# Substitutions in a minibinder against a bacterial four-helix bundle protein

The target was a bacterial four-helix bundle protein, or possibly one domain of it. Its binding site was mostly helical and combined nonpolar side chains, including Trp10, Met14, Tyr21, Val44, Trp131 and Phe142, with charged ones such as Asp15, Arg32, Arg40, Arg41 and Glu52.

Target sequence: MRPHEKLDVWCKAMDFVVTVYKATESFPKEERFGLTSQIRRAAVSVPANIAEGAARRSSKEFIHFISNAQGSASELETELLIAQHLGYLRESDYFEMRETLDNIGRMLIGMTHHLEKSVNREPYTVTRQNWFSLVTVYGSRFTAFSASAAASHRQ

Starting binder, 84 residues: DDDDDDFGDEYFELVLKLLRQLERLAKNNEKAKRYIKLLRLIVKDAEEDGDEDEEFKQRIIRILIGVIEILRKQNDDDDDDDDQ

Structure prediction before any mutation:
């Protein structure tokens, strides 16, 4: 699997988070710390788990995080259905969002299948290095968190 | 409990400072601009929550790293010299 293909599914998941944030803007203010927060957090977890898995050294660990992303997508679909039943989300918007989640889910299944065929190799070492290298390039602007993340490797 | 082990107030201040710098770097990258705007909304939500959820803070950082990757690829395509 090419690095840009992993980035493509991550970008689709990110685009969906944008959609979720826009769709929940019109929810009642009373839901700000309730259903709105739950939906937004579930949506953010999808691309976050894809990125976490991409940073792992082994395909087995990557498959684990893809499974977490699929669980978050399933939770999100249920919460969006609840929002639709409560009248916060139009039925047509719910179906469009569900179709997008289904597409992301199919892409995640494809990634799992590909990774299972390469379980005896670590096809992801380069991608893990790219993530850490990128943090290093911008590390000065990210000082307190970068220092905290590197505390276990302090030299 | 207080602020000695989680960098509570400093965490959000530093992330928002990084986001402002990323906005300048992203001026010609519409995808990155959209994701940086989203990240500002995500961070604002977490700040309003008074969020002590370390797992969610890690999720924000993972998304931030993804945006930096997009910017790095675009800058490498246009100019790969030091022009900060």
């Amino acid at each position: 699997m090419r690095p840009h293909e992993k980035l493509d599914v991550w970008c689709k998941a990110m685009d969906f988070v944008v959609t979720v944030y826009k769709a929940t803007e019109s929810f009642p203010k009373e839901e700000r710390f309730g259903l709105t927060s739950q939906i937004r957090r579930a949506a953010v977890s999808v691309p976050a788990n894809i990125a976490e898995g991409a940073a792992r050294r082994s395909s087995k660990e990557f498959i684990h995080f893809i499974s977490n992303a699929q669980g978050s997508a399933s939770e999100l679909e249920t919460e969006l259905l609840i929002a639709q039943h409560l009248g916060y989300l139009r039925e047509s918007d719910y179906f469009e969002m569900r179709e997008t989640l289904d597409n992301i889910g199919r892409m995640l299944i494809g990634m799992t299948h590909h990774l299972e065929k390469s379980v005896n190799r670590e096809p992801y070492t380069v991608t893990r290095q790219n993530w850490f290298s990128l943090v290093t390039v911008y590390g000065s602007r990210f000082t307190a968190f970068s220092a905290s993340a590197a505390a276990s490797h302090r030299q | 409990d207080d602020d000695d082990d989680d960098f509570g107030d400093e965490y959000f201040e530093l992330v928002l400072k990084l986001l402002r710098q990323l906005e300048r770097l992203a001026k010609n990258n519409e995808k990155a601009k959209r994701y940086i705007k989203l990240l500002r909304l995500i961070v604002k939500d977490a700040e309003e929550d008074g969020d002590e959820d370390e797992e969610f803070k890690q999720r924000i950082i993972r998304i931030l790293i993804g945006v930096i990757e997009i910017l790095r690829k675009q800058n490498d395509d246009d100019d790969d010299d030091d022009d900060q």

Each step altered the best design so far, called the parent sequence, and was compared with it. All structures and effects described here were predicted by a model, and none was tested in the laboratory.

## Step 1: Leu41 to Phe

Leu41, in the binder's second helix, rested against target Tyr21. With Phe in its place, predicted binding was much weaker. The ring still met Tyr21, but the binder shifted and its Asp45 lost a hydrogen bond to that tyrosine, suggesting that the extra bulk fitted poorly.

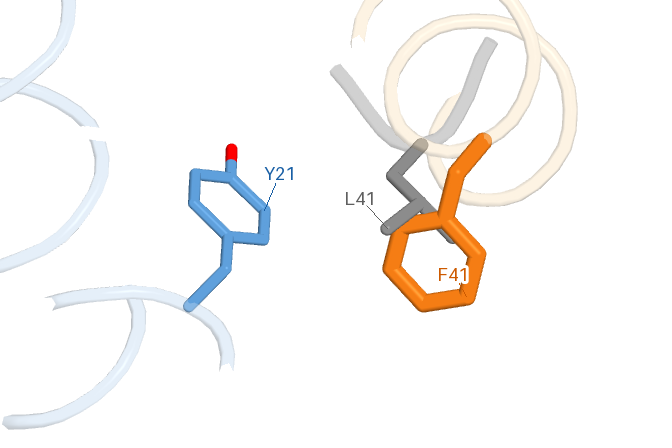
Leu41 to Phe beside target Tyr21, with the old side chain gray, the new one orange and target residues blue. Dashes in these pictures mark polar contacts in a single prediction; the text goes by what most predictions agree on, which may be fewer bonds.

## Step 2: Asp49 to Tyr and Arg72 to Lys

Binder Asp49, in helix 2, formed salt bridges with target Arg32 and Arg41 and contacted Phe33, while Arg72, in helix 3, only grazed target Asn130. The pair was far inferior by the score. The pose moved, Tyr49 merely brushed target Ser37, and Lys72 found no steady partner. Losing the salt bridges was the likelier cause, although the substitutions were not separated.

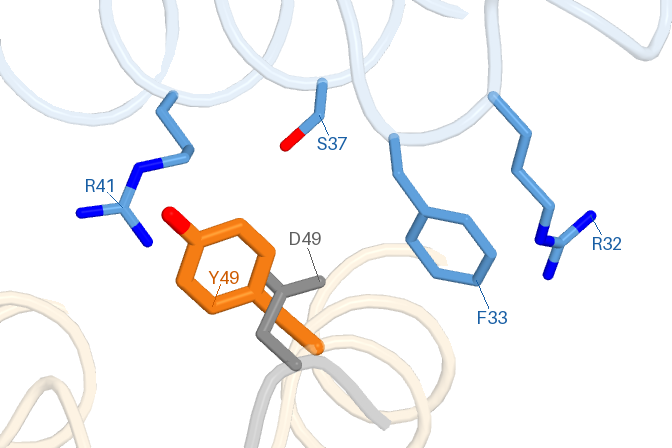
Asp49 to Tyr, with target Arg32, Phe33, Ser37 and Arg41.

## Step 3: Arg62 to Ala

In helix 3, binder Arg62 made a salt bridge with target Glu52. Replacing it with Ala was predicted to stabilize the complex, and this variant became the parent sequence. Ala62 sat against target Ala48, and binder Ile65 gained contact with target Tyr138. A small, helix-favoring residue may have allowed a closer fit worth more than the ion pair.

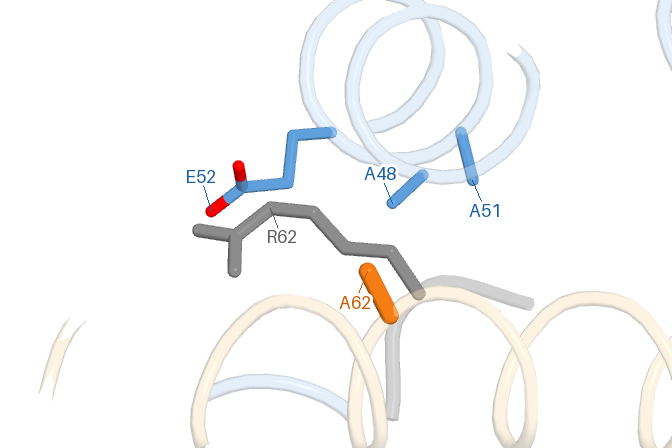
Arg62 to Ala, with target Ala48, Ala51 and Glu52.

## Step 4: Tyr35 to Phe

Binder Tyr35, in helix 2, lay against target Trp10 and Met14 and hydrogen-bonded to Asp15 and the backbone of Cys11. The substitution was expected to hurt severely. Phe kept the nonpolar contacts and also touched Cys11, but both hydrogen bonds vanished and the binder moved. Since only a hydroxyl had been removed, that group probably helped hold the helix in position.

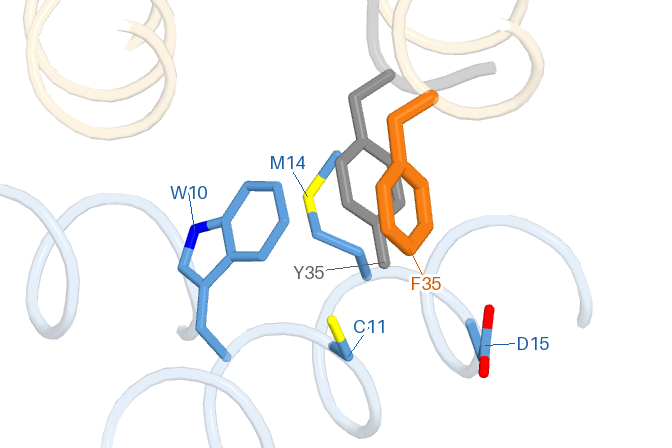
Tyr35 to Phe, with target Trp10, Cys11, Met14 and Asp15.

## Step 5: Glu48 to Leu and Glu69 to Ile

Binder Glu48, in helix 2, paired with target Arg32, and Glu69, in helix 3, leaned on target Trp131. Together the substitutions were predicted to destabilize the complex greatly. Leu48 scarcely reached target Arg32 and Phe33, while Ile69 settled against Leu134, Val135 and Tyr138. The new nonpolar contacts apparently could not offset the lost salt bridge, though either substitution could have contributed.

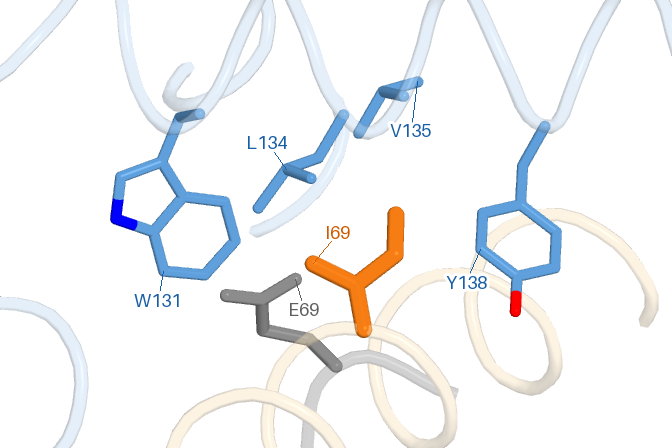
Glu69 to Ile, with target Trp131, Leu134, Val135 and Tyr138.

## Step 6: Glu69 to Thr

Binder Glu69, the neighbor of target Trp131, was next changed alone. Predicted binding was weaker. Thr touched target Trp131 and Leu134, but binder Arg72 left Leu134 and Tyr35 lost its bond to the target backbone. A residue that branches at the beta carbon, as Thr and Ile do, may have suited this helix poorly.

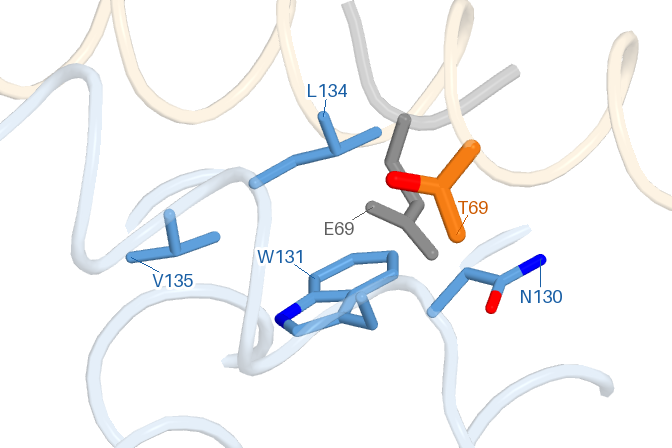
Glu69 to Thr, with target Asn130, Trp131, Leu134 and Val135.

## Step 7: Arg34 to Trp

Binder Arg34, in helix 2, had formed a salt bridge with target Asp15 in the starting design but hardly touched it in the parent sequence. By the score, the Trp variant was markedly inferior. Trp34 reached target Val18, while neighboring binder Tyr35 lost its hydrogen bond to the Cys11 backbone. The indole may have disturbed that anchor, and it also removed a favorable charge near Asp15.

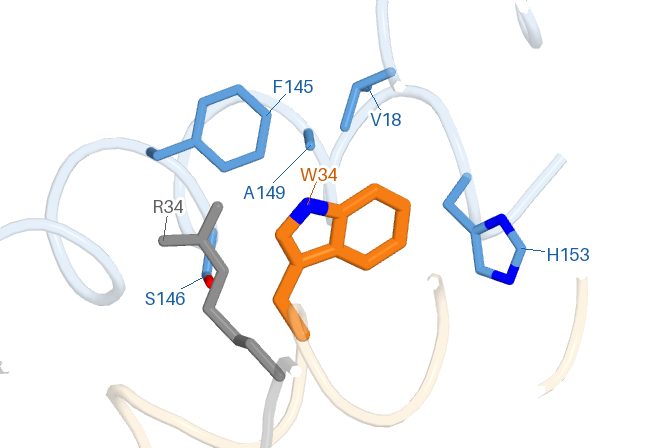
Arg34 to Trp, with the old binder overlaid on the new pose and target Val18, Phe145, Ser146, Ala149 and His153 drawn.

## Step 8: Leu22 to Ala

Leu22, in the binder's first helix, had no persistent contact with the target. Shortening it was expected to hurt. Ala22 made no contact either, yet the pose shifted and binder Ile61 and Arg72 parted from target Phe142 and Leu134, respectively. Leu22 may have supported the binder's own fold.

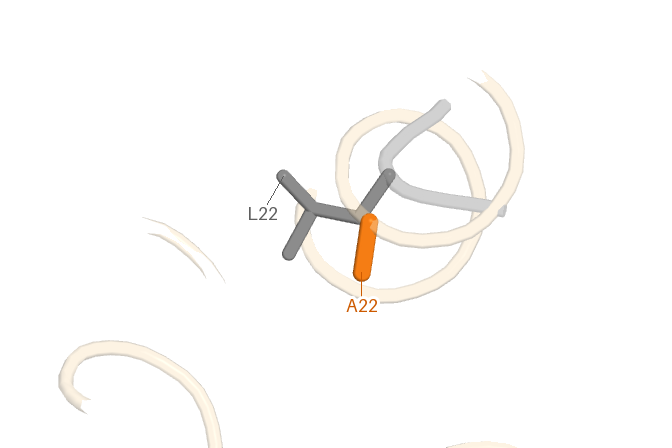
Leu22 to Ala, with the old binder overlaid on the new pose and no target residue near enough to draw.

## Step 9: Glu48 to Lys

This substitution reversed the charge of binder Glu48, a salt-bridge partner of target Arg32. Much weaker binding was predicted. Lys48 lay close to the like-charged Arg32, and binder Asp45 and Asp49 lost polar contacts of their own. Repulsion probably loosened the whole acidic cluster.

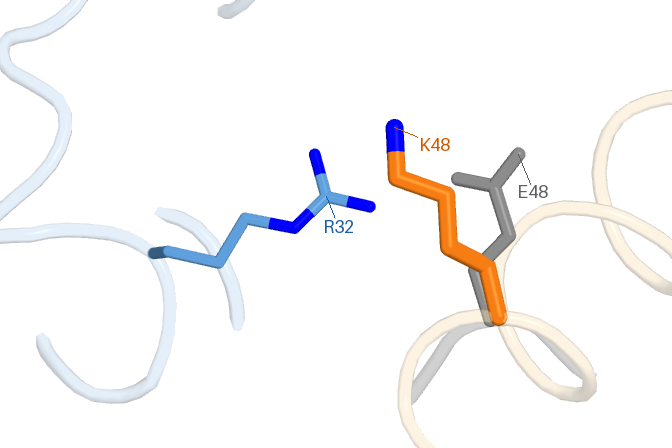
Glu48 to Lys beside target Arg32, with the old binder overlaid on the new pose.

## Step 10: Tyr35 to Trp and Ile65 to Leu

Binder Tyr35 supplied its ring contacts and its bonds to target Cys11 and Asp15, while Ile65, in helix 3, touched target Tyr138. The double variant was inferior by the score. Trp35 kept the ring contacts and the Asp15 bond but not the backbone bond, and Leu65 met target Val135 and Tyr138. Trp may have replaced the tyrosine only in part, but its effect was not isolated.

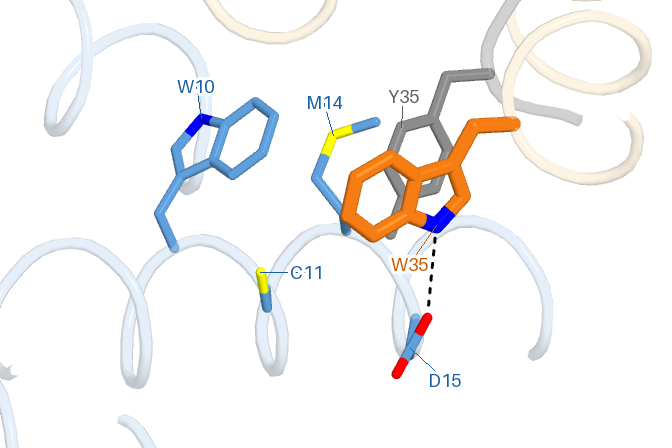
Tyr35 to Trp, with target Trp10, Cys11, Met14 and Asp15.

## Step 11: Asp45 to Arg

Binder Asp45, in helix 2, formed salt bridges with target Arg32 and Arg40 and hydrogen bonds with Tyr21 and the Arg32 backbone. Arg here was predicted to destabilize the complex severely. That network disappeared, Arg45 stood near target Arg40, and the binder was displaced, most likely because a positive charge now faced a positive patch.

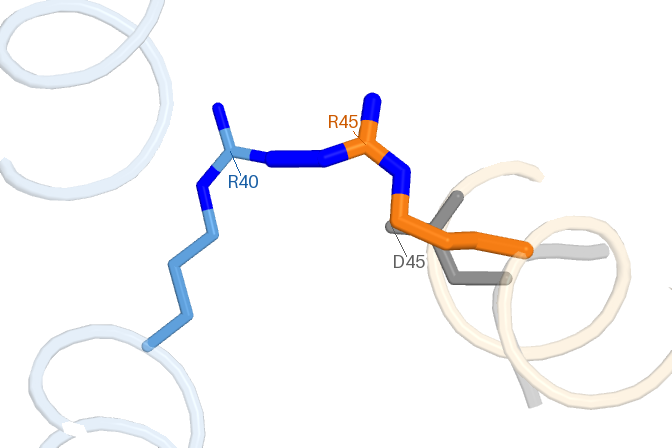
Asp45 to Arg beside target Arg40, with the old binder overlaid on the new pose.

## Step 12: Ile63 to Ala

From helix 3, binder Ile63 reached target Met14, Val44 and Ala48. Predicted binding became far weaker with Ala. The methyl group only skimmed target Trp10 and Ala51, presumably leaving a hydrophobic hollow unfilled.

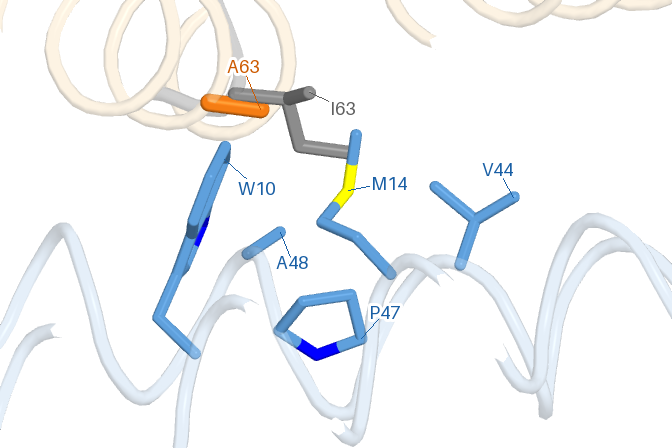
Ile63 to Ala, with target Trp10, Met14, Val44, Pro47 and Ala48.

## Step 13: Leu41 to Ile

Binder Leu41, adjoining target Tyr21, was exchanged for its isomer. The change was expected to hurt. Ile still touched Tyr21, but binder Asp45 lost its hydrogen bonds and Asp49 its salt bridge with target Arg41. As with Phe, a different shape here seemed to unsettle the polar contacts farther along the helix.

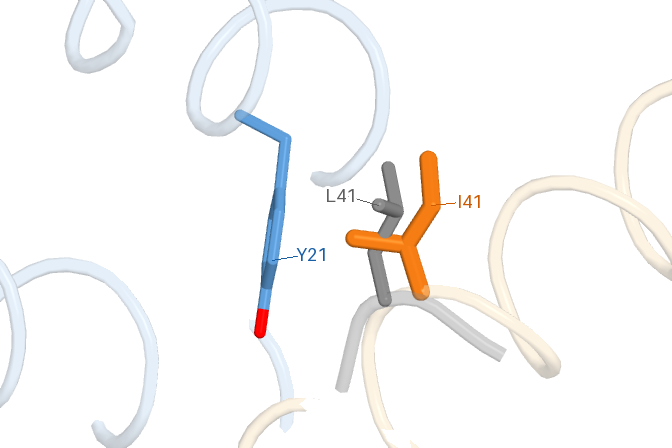
Leu41 to Ile beside target Tyr21.

## Step 14: Asp45 to Ala and Glu48 to Gln

Binder Asp45 and Glu48 both paired with target Arg32, and Asp45 also engaged Tyr21 and Arg40. Neutralizing both gave a design that was far inferior by the score. The binder could not be placed reliably, so no new contacts could be assigned. This suggested that the patch needed negative charge, beyond the mere absence of repulsion.

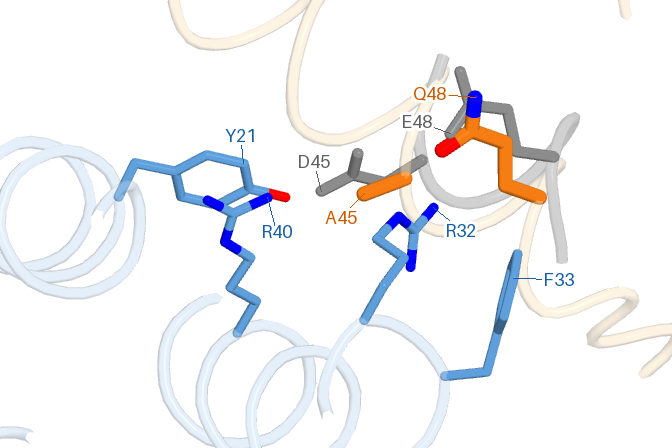
Asp45 to Ala and Glu48 to Gln, overlaid on the earlier design's pose, with target Tyr21, Arg32, Phe33 and Arg40.

## Step 15: Leu25 to Ile and Tyr35 to Ile

Binder Leu25, in helix 1, made no lasting target contact, whereas Tyr35 engaged target Trp10, Cys11, Met14 and Asp15. The combination was expected to hurt greatly. The pose changed, Ile25 remained out of contact, and Ile35 just grazed target Met14. Loss of both ring and hydroxyl was a plausible cause, though a contribution from Ile25 could not be excluded.

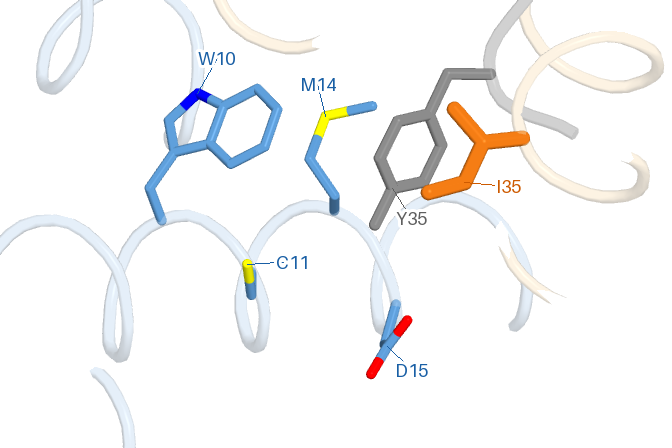
Tyr35 to Ile, with target Trp10, Cys11, Met14 and Asp15.

## Step 16: Leu22 to Pro and Leu38 to Met

Binder Leu22 lay away from the target, and Leu38, in helix 2, nestled against target Val17, Val18 and Tyr21. The pair was predicted to destabilize the complex. Met38 kept the same partners and Pro22 had none, but the binder shifted and its Phe56 left target Arg41 and Val44. Proline may have distorted helix 1, although the two effects were not resolved.

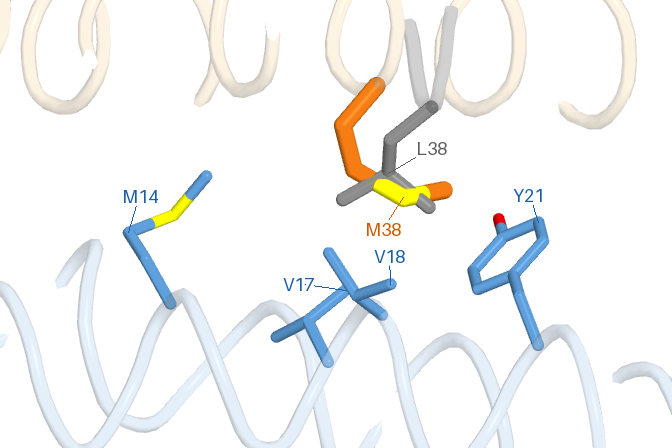
Leu38 to Met, with target Met14, Val17, Val18 and Tyr21.

## Step 17: Phe56 to Tyr and Ile63 to Leu

In helix 3, binder Phe56 rested on target Arg41 and Val44, and Ile63 on Met14, Val44 and Ala48. Predicted binding was stronger, and both substitutions entered the parent sequence. Tyr56 kept the same partners, while Leu63 gave up target Val44 and gained Trp10 and Pro47. Binder Leu14 also reached target Phe145. Leu may have filled the hollow better, but neither substitution could be credited alone.

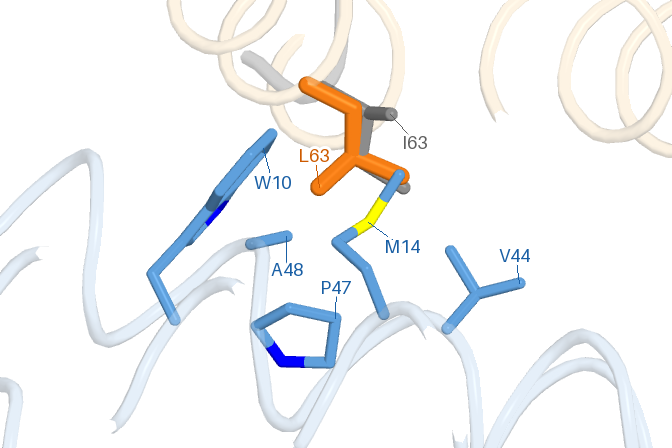
Ile63 to Leu, with target Trp10, Met14, Val44, Pro47 and Ala48.

## Step 18: Glu69 to Trp

Binder Glu69 now touched both target Trp131 and Leu134. Trp left predicted binding essentially unchanged and was not retained. It added contact with target Leu7, while binder Tyr11 lost target Phe142. The acid thus appeared dispensable, and extra bulk brought no net gain.

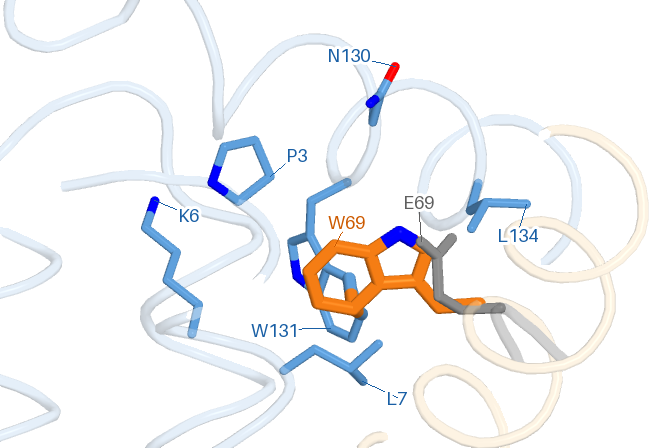
Glu69 to Trp, with target Pro3, Lys6, Leu7, Asn130, Trp131 and Leu134.

## Step 19: Ile42 to Phe

Binder Ile42, in helix 2, contacted target Tyr21 and Val44. A large destabilization of the complex was predicted with Phe. The ring kept only Val44, the pose shifted, and binder Asp45 and Tyr56 lost nonpolar contacts with target Tyr21 and Val44, respectively. The space was probably too tight for an aromatic side chain.

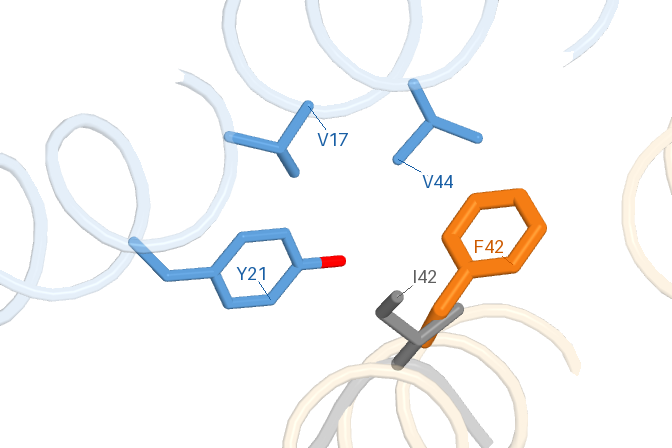
Ile42 to Phe, with target Val17, Tyr21 and Val44.

## The final design

The best design came from step 17 and carried Phe56 to Tyr, Arg62 to Ala and Ile63 to Leu. It was far superior to the start by the score, and its interface was predicted with confidence.

Final sequence: DDDDDDFGDEYFELVLKLLRQLERLAKNNEKAKRYIKLLRLIVKDAEEDGDEDEEYKQRIIALLIGVIEILRKQNDDDDDDDDQ

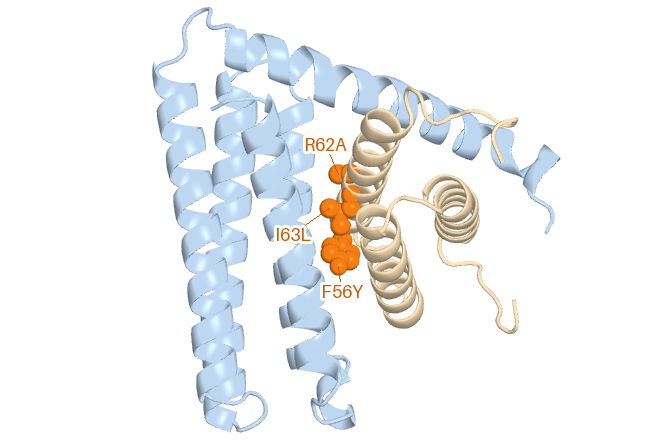
The final complex, with the target pale blue, the binder pale orange and side chains that differ from the start as orange spheres.

## What the predictions favor against this target

The predictions favored an acidic cluster at binder positions 45, 48 and 49, facing target Arg32, Arg40 and Arg41, with binder Asp51 and Asp53 also pairing with Arg41. Every variant that neutralized or reversed part of the cluster fared much worse. Binder position 35 was best served by Tyr, which offered a ring to target Trp10 and Met14 and a hydroxyl to Cys11 and Asp15. Beside it, Arg34 was preferred to Trp.

The nonpolar center favored closely fitting aliphatic residues: binder Leu38, Leu41 and Ile42 around target Tyr21, and a side chain the size of Leu at 63. The best design combined that Leu with Tyr56 over target Arg41 and Val44, and with Ala at 62, where a salt bridge proved expendable. Binder helix 1 and the later turns of helix 3 covered the target surface from Trp131 to Phe145, where position 69 tolerated Glu or Trp better than Thr.

The predictions argued against aromatic bulk at binder positions 41 and 42, Ile at 41, truncation at 63, and positive charge facing the target's arginines. They also favored keeping binder Leu22, even though it made no steady contact with the target.